Interviewer: What is the target, and where is its site?

Designer: It is preprotein translocase subunit SecA from Rummeliibacillus, possibly just one domain. The site lies mostly on beta strands, with a few loop residues. All structures and binding outcomes here are computed predictions, not measurements.

Interviewer: The target sequence is: MYTVHFLDGKDIVLSQLLRQLPKVGDDLRIKGRKGKVLEIIYNNEKSVNVNVHFEEKKKAPVVAVQFGKKKK

The starting binder, an antibody Fv, is: VH: QVQLVQSGAEVKKPGASVKVSCKASGYTFTDSSINWMRQAPGQGLEWMGWINPKVGITTYADKFQGRVTFTLDTSISTAYMELSRLRSDDTAVYYCARIPLIITPPSRGADIWGQGTLVTVSS VL: DVVMTQSPLSLPVTLGQPASISCRSSQSLVSIDGRSRLHWYLQKPGQSPQLLIYLASNRASGVPDRFSGSGSGTDFTLKISRVEAEDVGVYYCMQKLTLKITFGQGTKLEIK

Backbone model:
């Protein structure tokens, strides 16, 4: 089991426990966004950061008086 | 022996383009990113961007977006940087460097650099 | 973007004396693993940069133990316990917290 942090730049978009690590070049989908694995950074033997290239981000949800706090 | 060997010096006029090559040997070309930097005379290092040879995806530094293009020829383990609409302040030594795409403890940053390519832009 | 600021920018040192170079980032460089994604390079006259220190405090292969790195988060220091003639050059800190890289301005170390 690996603790896997999927990143969009500085932002963690998902953290999961996985039996198998993603590989560089893998296609994935997180919260409706298509992405591709760019780099895999081992924090230790059981924890990794995965930098993902996402297709153009969806426009942030707009709510009344919302200030657009979506991280990029 | 792991190395990056760059193309030779170039002299260009303003408005022209230059294409610098970076040939890798001694490692699997698609296992590391190729990062491009430049250094103007007497100045510091400046990152221009990178290309991921495994997937062909590029990231350009904002300053160079729209003027620089990174390409690859994986059959000869070579990366290219093309800078267009050259200005006199583009005179610099241009470097390529690799960073592994699977970064194990310890992370090493850019561990192998090319020898540099002087590009001179003068009227 | 992460801005890296080095001081001093010029560092004249007497042979055999210690030297200290500071690097400060505009954002924390700490990754999820608690390590700071900060690296130090030396560019000797007429040469390509070479890696000295990775992840703030680890010496690269072949780097003498008179070089040491310290710091975490936003403040980092490179120390040379006793400067030798071969240590002349420009020292850069470099961050790669995510995909983009930025360098400090460089510190030129000279023997006075």

How do they meet?

Designer: In the model, the heavy-chain CDR3 loop pairs backbone to backbone with target Ile40 and Tyr42. Hydrophobic side chains gather around target Leu38, and light-chain Lys96 forms a salt bridge with target Glu39. Numbering is sequential along each chain, not by an antibody scheme.

Interviewer: Do heavy-chain p.Trp50Leu and p.Leu101Phe with light-chain p.Arg37Asn make a better binder?

Designer: No, a far worse one is predicted. Originally, heavy-chain Trp50 rests on target Leu38, heavy-chain Leu101 meets target Val24 and Ile40, and light-chain Arg37 grazes target Ile41 and Asn43. The candidate has no reliable placement, so blame cannot be assigned.

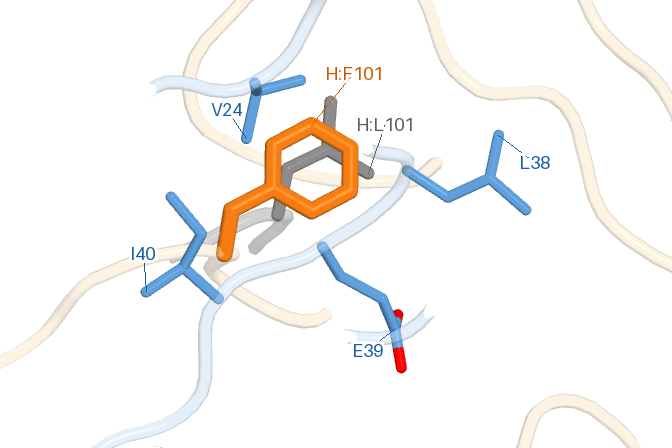
Heavy-chain p.Leu101Phe is shown with the old side chain gray, the new one orange, and target Val24, Leu38, Glu39 and Ile40 blue. Throughout, dashed lines are the polar contacts of just the one model drawn; the description keeps to bonds found in a majority of the models.

Interviewer: Would heavy-chain p.Val55Tyr and p.Ile103Arg with light-chain p.Arg37His strengthen the grip?

Designer: No, the predicted grip weakens sharply. Heavy-chain Val55 normally lies against target Gly25 and Lys36, and heavy-chain Ile103 against target Ile41, which light-chain Arg37 skims. Added bulk and charge may disrupt that packing, but the new arrangement is too uncertain to tell.

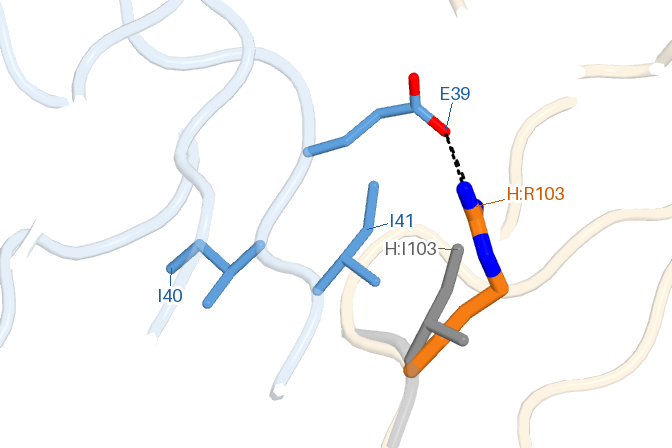
Heavy-chain p.Ile103Arg appears beside target Glu39, Ile40 and Ile41.

Interviewer: Is the candidate with heavy-chain p.Asn52Trp and p.Ile57Asn plus light-chain p.Ile32Arg stronger than the working design?

Designer: No, it is predicted to be much weaker, with no dependable pose. Heavy-chain Asn52 ordinarily hydrogen-bonds to the target Leu38 backbone. Heavy-chain Ile57 covers target Lys36, Leu38 and His53, and light-chain Ile32 covers target His5 and Ile12. Making both positions polar plausibly costs hydrophobic contact.

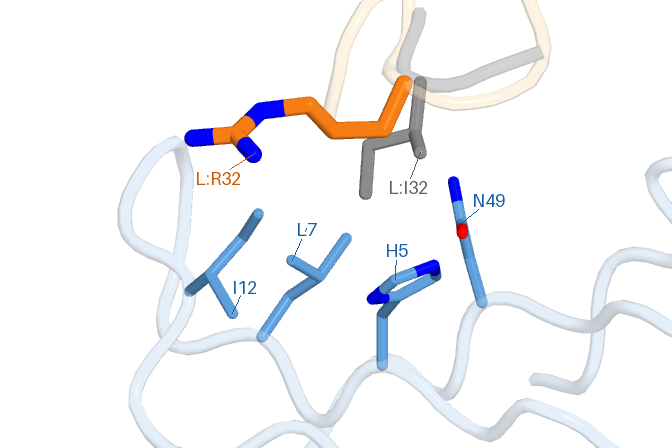
Light-chain p.Ile32Arg is overlaid on the earlier pose, near target His5, Leu7, Ile12 and Asn49.

Interviewer: Is binding lower or higher after heavy-chain p.Ile57Pro with light-chain p.Asp33Phe and p.Lys96His?

Designer: Far lower, by prediction, and the new contacts cannot be trusted. Proline may distort the loop over target Leu38, phenylalanine replaces a small neighbor of target Asn43, and mostly neutral histidine is a poor salt-bridge partner for target Glu39. Any could contribute.

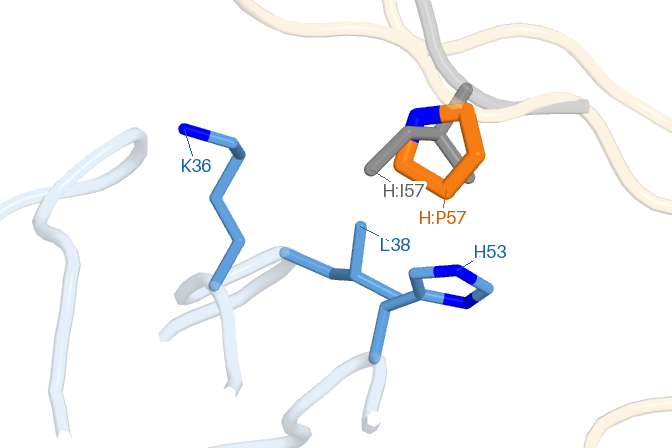
Heavy-chain p.Ile57Pro is overlaid on the earlier pose, near target Lys36, Leu38 and His53.

Interviewer: Do heavy-chain p.Leu101Phe, p.Ile103Val and p.Thr104Lys improve the binder?

Designer: No, it is modelled as far worse. Phenylalanine keeps leucine's contacts and adds target Glu39, while lysine, like threonine, only brushes target Tyr42. Valine loses the packing on target Ile41 and the backbone bonds to target Ile40 and Tyr42, so loosened strand pairing is a likely cause.

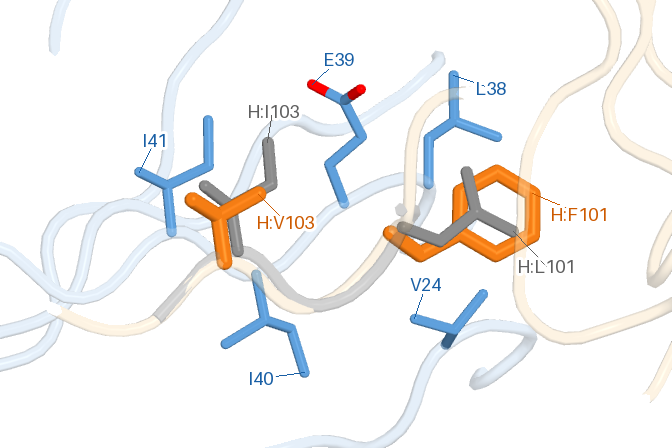
Heavy-chain p.Leu101Phe and p.Ile103Val appear with target Val24 and Leu38 through Ile41.

Interviewer: Would heavy-chain p.Trp50Asn, p.Asn52Trp and p.Ile102Val tighten the hold?

Designer: No, the computed hold weakens. The new tryptophan packs against target Leu38 and hydrogen-bonds to target Glu39, and heavy-chain Lys54 gains a bond to the target Val24 backbone. Apparently that does not offset losing the original packing and backbone bond at target Leu38, along with close contact on target Tyr42.

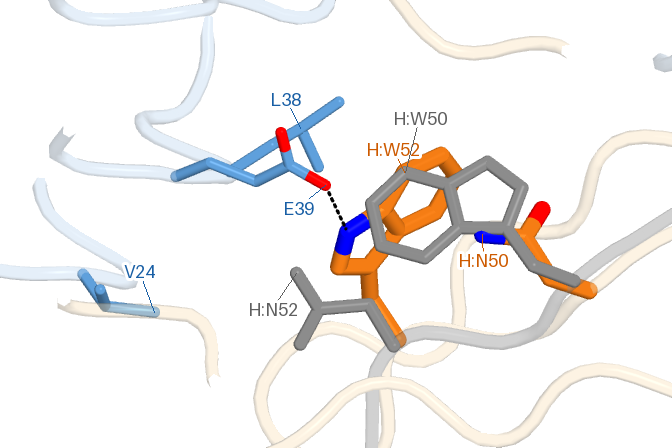
Heavy-chain p.Asn52Trp and p.Trp50Asn appear with target Val24, Leu38 and Glu39.

Interviewer: Is the heavy-chain p.Ile103Trp candidate a stronger binder?

Designer: No, it is predicted to be weaker. Tryptophan keeps the backbone bonds and the packing on target Ile41, so the contacts do not explain the drop. Its large ring may fit less comfortably.

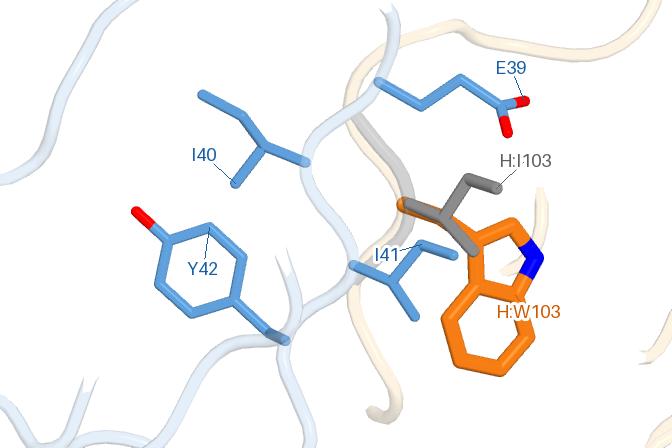
Heavy-chain p.Ile103Trp appears beside target Glu39 through Tyr42.

Interviewer: Is binding lower or higher after light-chain p.Lys96Arg?

Designer: Higher, in the prediction, so this becomes the working design. The salt bridge to target Glu39 persists, and arginine's flat guanidinium group may engage the carboxylate better. Heavy-chain Ile103 also gains contact with that glutamate, although heavy-chain Val55 leaves target Gly25 and light-chain Leu99 leaves target Leu38.

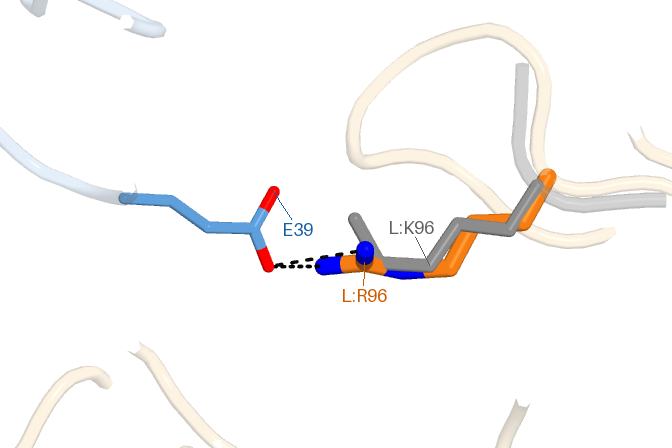
Light-chain p.Lys96Arg appears with target Glu39.

Interviewer: Do heavy-chain p.Pro53Ala and p.Gly109Glu with light-chain p.Ile101Leu make a better binder?

Designer: Yes, by prediction they do, and all three carry forward. None of these positions touches the target consistently, before or after. Light-chain Leu99 regains target Leu38 while heavy-chain Ile103 loses target Glu39. That exchange hardly explains the gain, which may reflect loop shape.

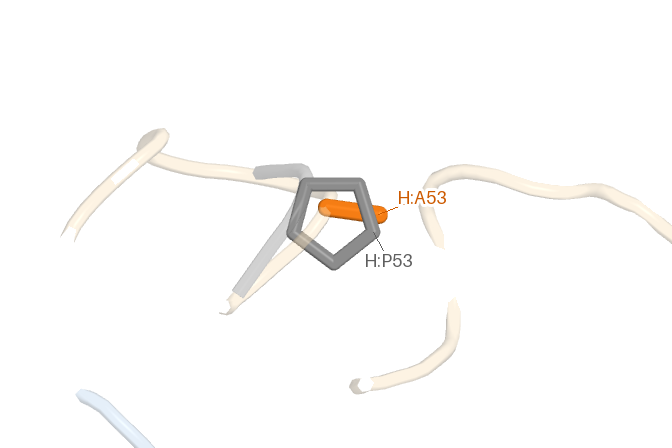
Heavy-chain p.Pro53Ala is shown with no target residue near enough to draw.

Interviewer: Would heavy-chain p.Ile57Leu with light-chain p.Ile32Ser and p.Arg37Phe strengthen the grip?

Designer: No, the modelled grip is much weaker. Leucine keeps target His53 but loses target Lys36 and Leu38. Serine keeps target Ile12 but loses target His5, and phenylalanine, like arginine, only skims target Ile41. Elsewhere, light-chain Arg35 gains a hydrogen bond to target Asn43, but light-chain Gln27 loses its bond to target Lys10, and light-chain Leu99 leaves target Glu39. Thinner packing overall is a plausible cause.

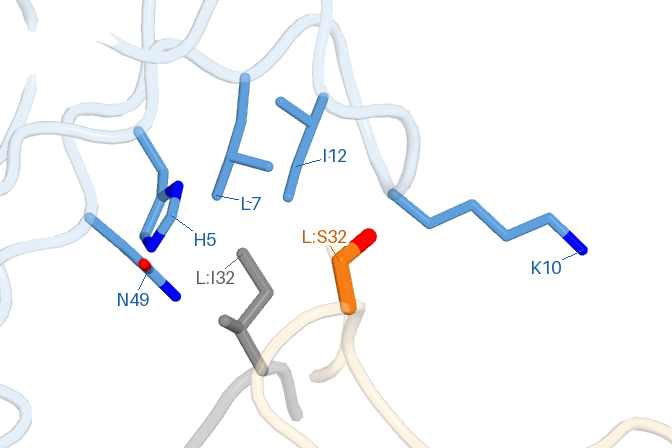
Light-chain p.Ile32Ser appears among target His5, Leu7, Lys10, Ile12 and Asn49.

Interviewer: Is the candidate with heavy-chain p.Pro106Ser and p.Ala110Leu plus light-chain p.Arg35Lys stronger than the working design?

Designer: Yes, it is predicted to be stronger, and all three are kept. Neither heavy-chain position has lasting target contact before or after, and lysine gives up arginine's bond to the target Tyr42 backbone. Heavy-chain Thr104 also loses its packing on that tyrosine, while heavy-chain Ile103 regains target Glu39. The contacts offer no clear explanation.

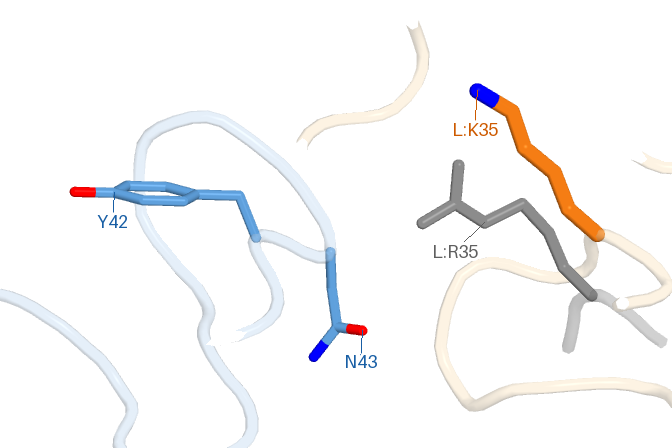
Light-chain p.Arg35Lys appears near target Tyr42 and Asn43.

Interviewer: Is binding lower or higher after heavy-chain p.Lys54Leu?

Designer: Neither; predicted binding is essentially the same, so lysine stays. Both side chains lean on target Val24, suggesting that this contact needs no charge.

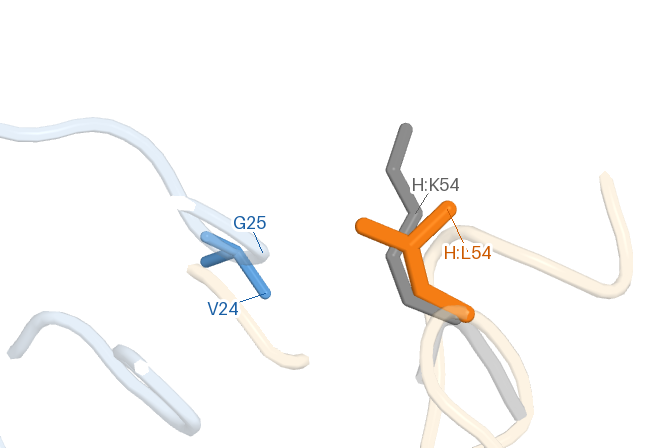
Heavy-chain p.Lys54Leu appears beside target Val24 and Gly25.

Interviewer: Do heavy-chain p.Trp50Met with light-chain p.Asp33Ser and p.Thr98Gln improve the binder?

Designer: No, the prediction is about the same, and they are not adopted. Methionine loses target Leu38 and merely grazes target Glu39, which heavy-chain Ile103 leaves. Serine still meets target Asn43, and glutamine keeps target Lys10 but not target Gly9. These positions seem to have some latitude, at least together.

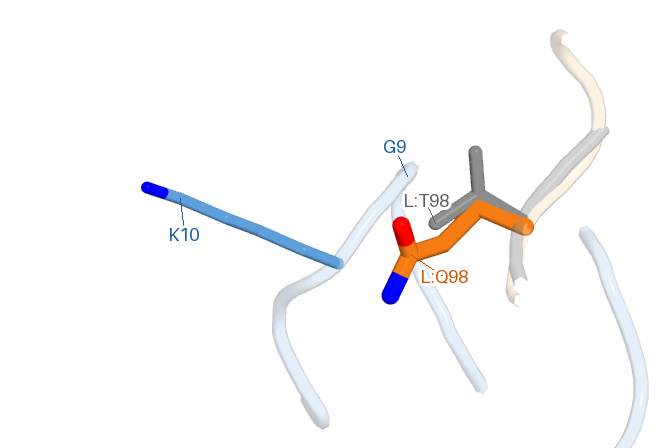
Light-chain p.Thr98Gln appears beside target Gly9 and Lys10.

Interviewer: Would heavy-chain p.Lys54Thr and p.Ile103Asn with light-chain p.Arg96Tyr tighten the hold?

Designer: No, the predicted hold is far weaker, and no convincing pose emerges. The replaced lysine touches target Val24, the isoleucine packs against target Glu39 and Ile41, and the arginine pairs with that glutamate. Removing hydrophobic bulk and positive charge along the same strand probably hurts, though their effects cannot be separated.

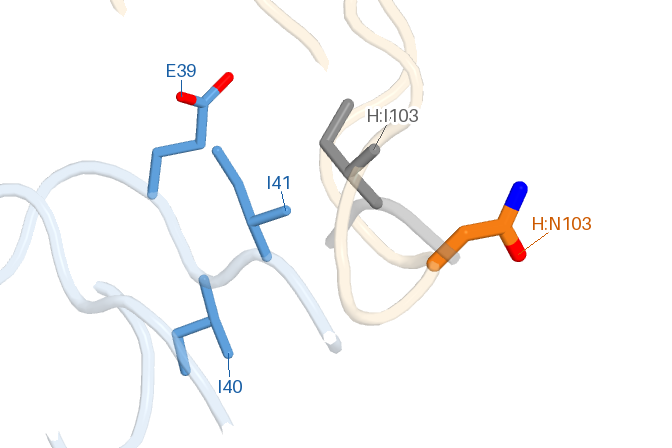
Heavy-chain p.Ile103Asn is overlaid on the earlier pose, near target Glu39, Ile40 and Ile41.

Interviewer: Is the heavy-chain p.Ile103Asp candidate a stronger binder?

Designer: No, it is computed to be much weaker. The backbone bonds and contact with target Ile41 survive, but aspartate puts negative charge beside target Glu39. Heavy-chain Glu109 now lies near that glutamate too, and light-chain Leu99 no longer packs against it. Repulsion is the likely explanation.

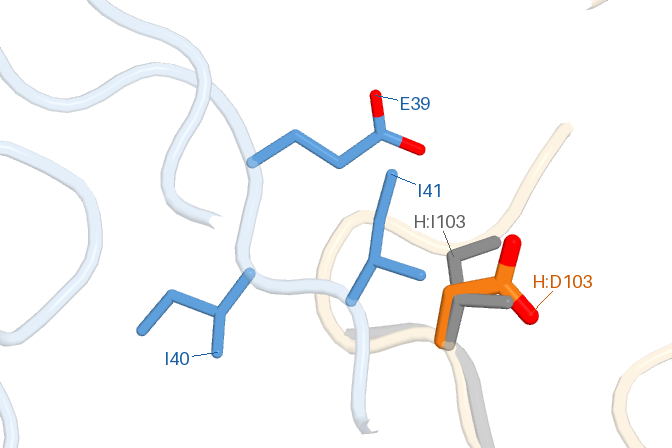
Heavy-chain p.Ile103Asp appears beside target Glu39, Ile40 and Ile41.

Interviewer: Is binding lower or higher after light-chain p.Gln27Ser?

Designer: Neither; modelled binding stays roughly level, and glutamine remains. In the working design it only brushes target Lys10, so serine's lack of contact seems to cost little.

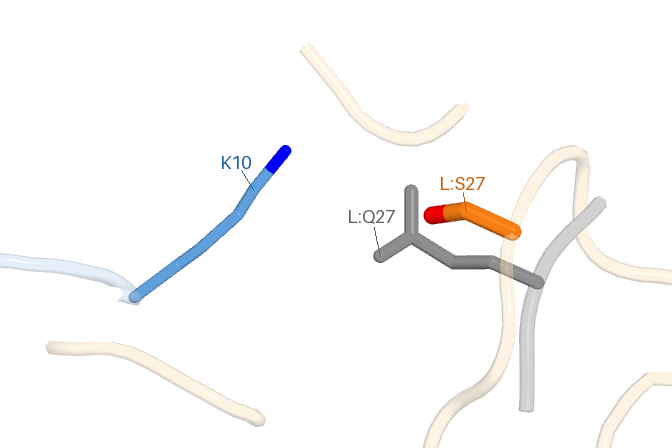
Light-chain p.Gln27Ser appears near target Lys10.

Interviewer: Which design comes out best overall?

Designer: The one carrying heavy-chain p.Pro53Ala, p.Pro106Ser, p.Gly109Glu and p.Ala110Leu with light-chain p.Arg35Lys, p.Lys96Arg and p.Ile101Leu. It is predicted to bind far better than the starting design, with a confidently modelled interface. Its sequence is: VH: QVQLVQSGAEVKKPGASVKVSCKASGYTFTDSSINWMRQAPGQGLEWMGWINAKVGITTYADKFQGRVTFTLDTSISTAYMELSRLRSDDTAVYYCARIPLIITPSSRELDIWGQGTLVTVSS VL: DVVMTQSPLSLPVTLGQPASISCRSSQSLVSIDGKSRLHWYLQKPGQSPQLLIYLASNRASGVPDRFSGSGSGTDFTLKISRVEAEDVGVYYCMQRLTLKLTFGQGTKLEIK

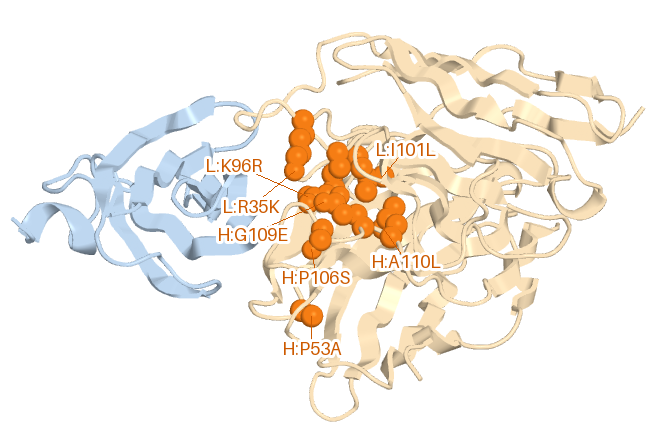
The whole final complex shows the target in pale blue, the binder in pale orange, and side chains that differ from the start as orange spheres.

Interviewer: What does this target want from a binder?

Designer: The predictions favor backbone pairing of heavy-chain Leu101 and Ile103 with the target strand at Ile40 and Tyr42. Isoleucine suits heavy-chain position 103, where bulky tryptophan and especially acidic aspartate are best avoided. Target Glu39 favors a positive partner at light-chain position 96, with arginine ahead of lysine, the only gain traced to a single substitution.

Around that core, they favor hydrophobic packing by heavy-chain Ile57 over target Lys36, Leu38 and His53, and by light-chain Ile32 over target His5 and Ile12, although that evidence comes from combined substitutions. Heavy-chain position 54 and light-chain position 27 tolerate the replacements tried, and loop positions outside direct contact may offer gains. Above all, the predictions favor preserving the strand pairing and keeping negative charge away from target Glu39.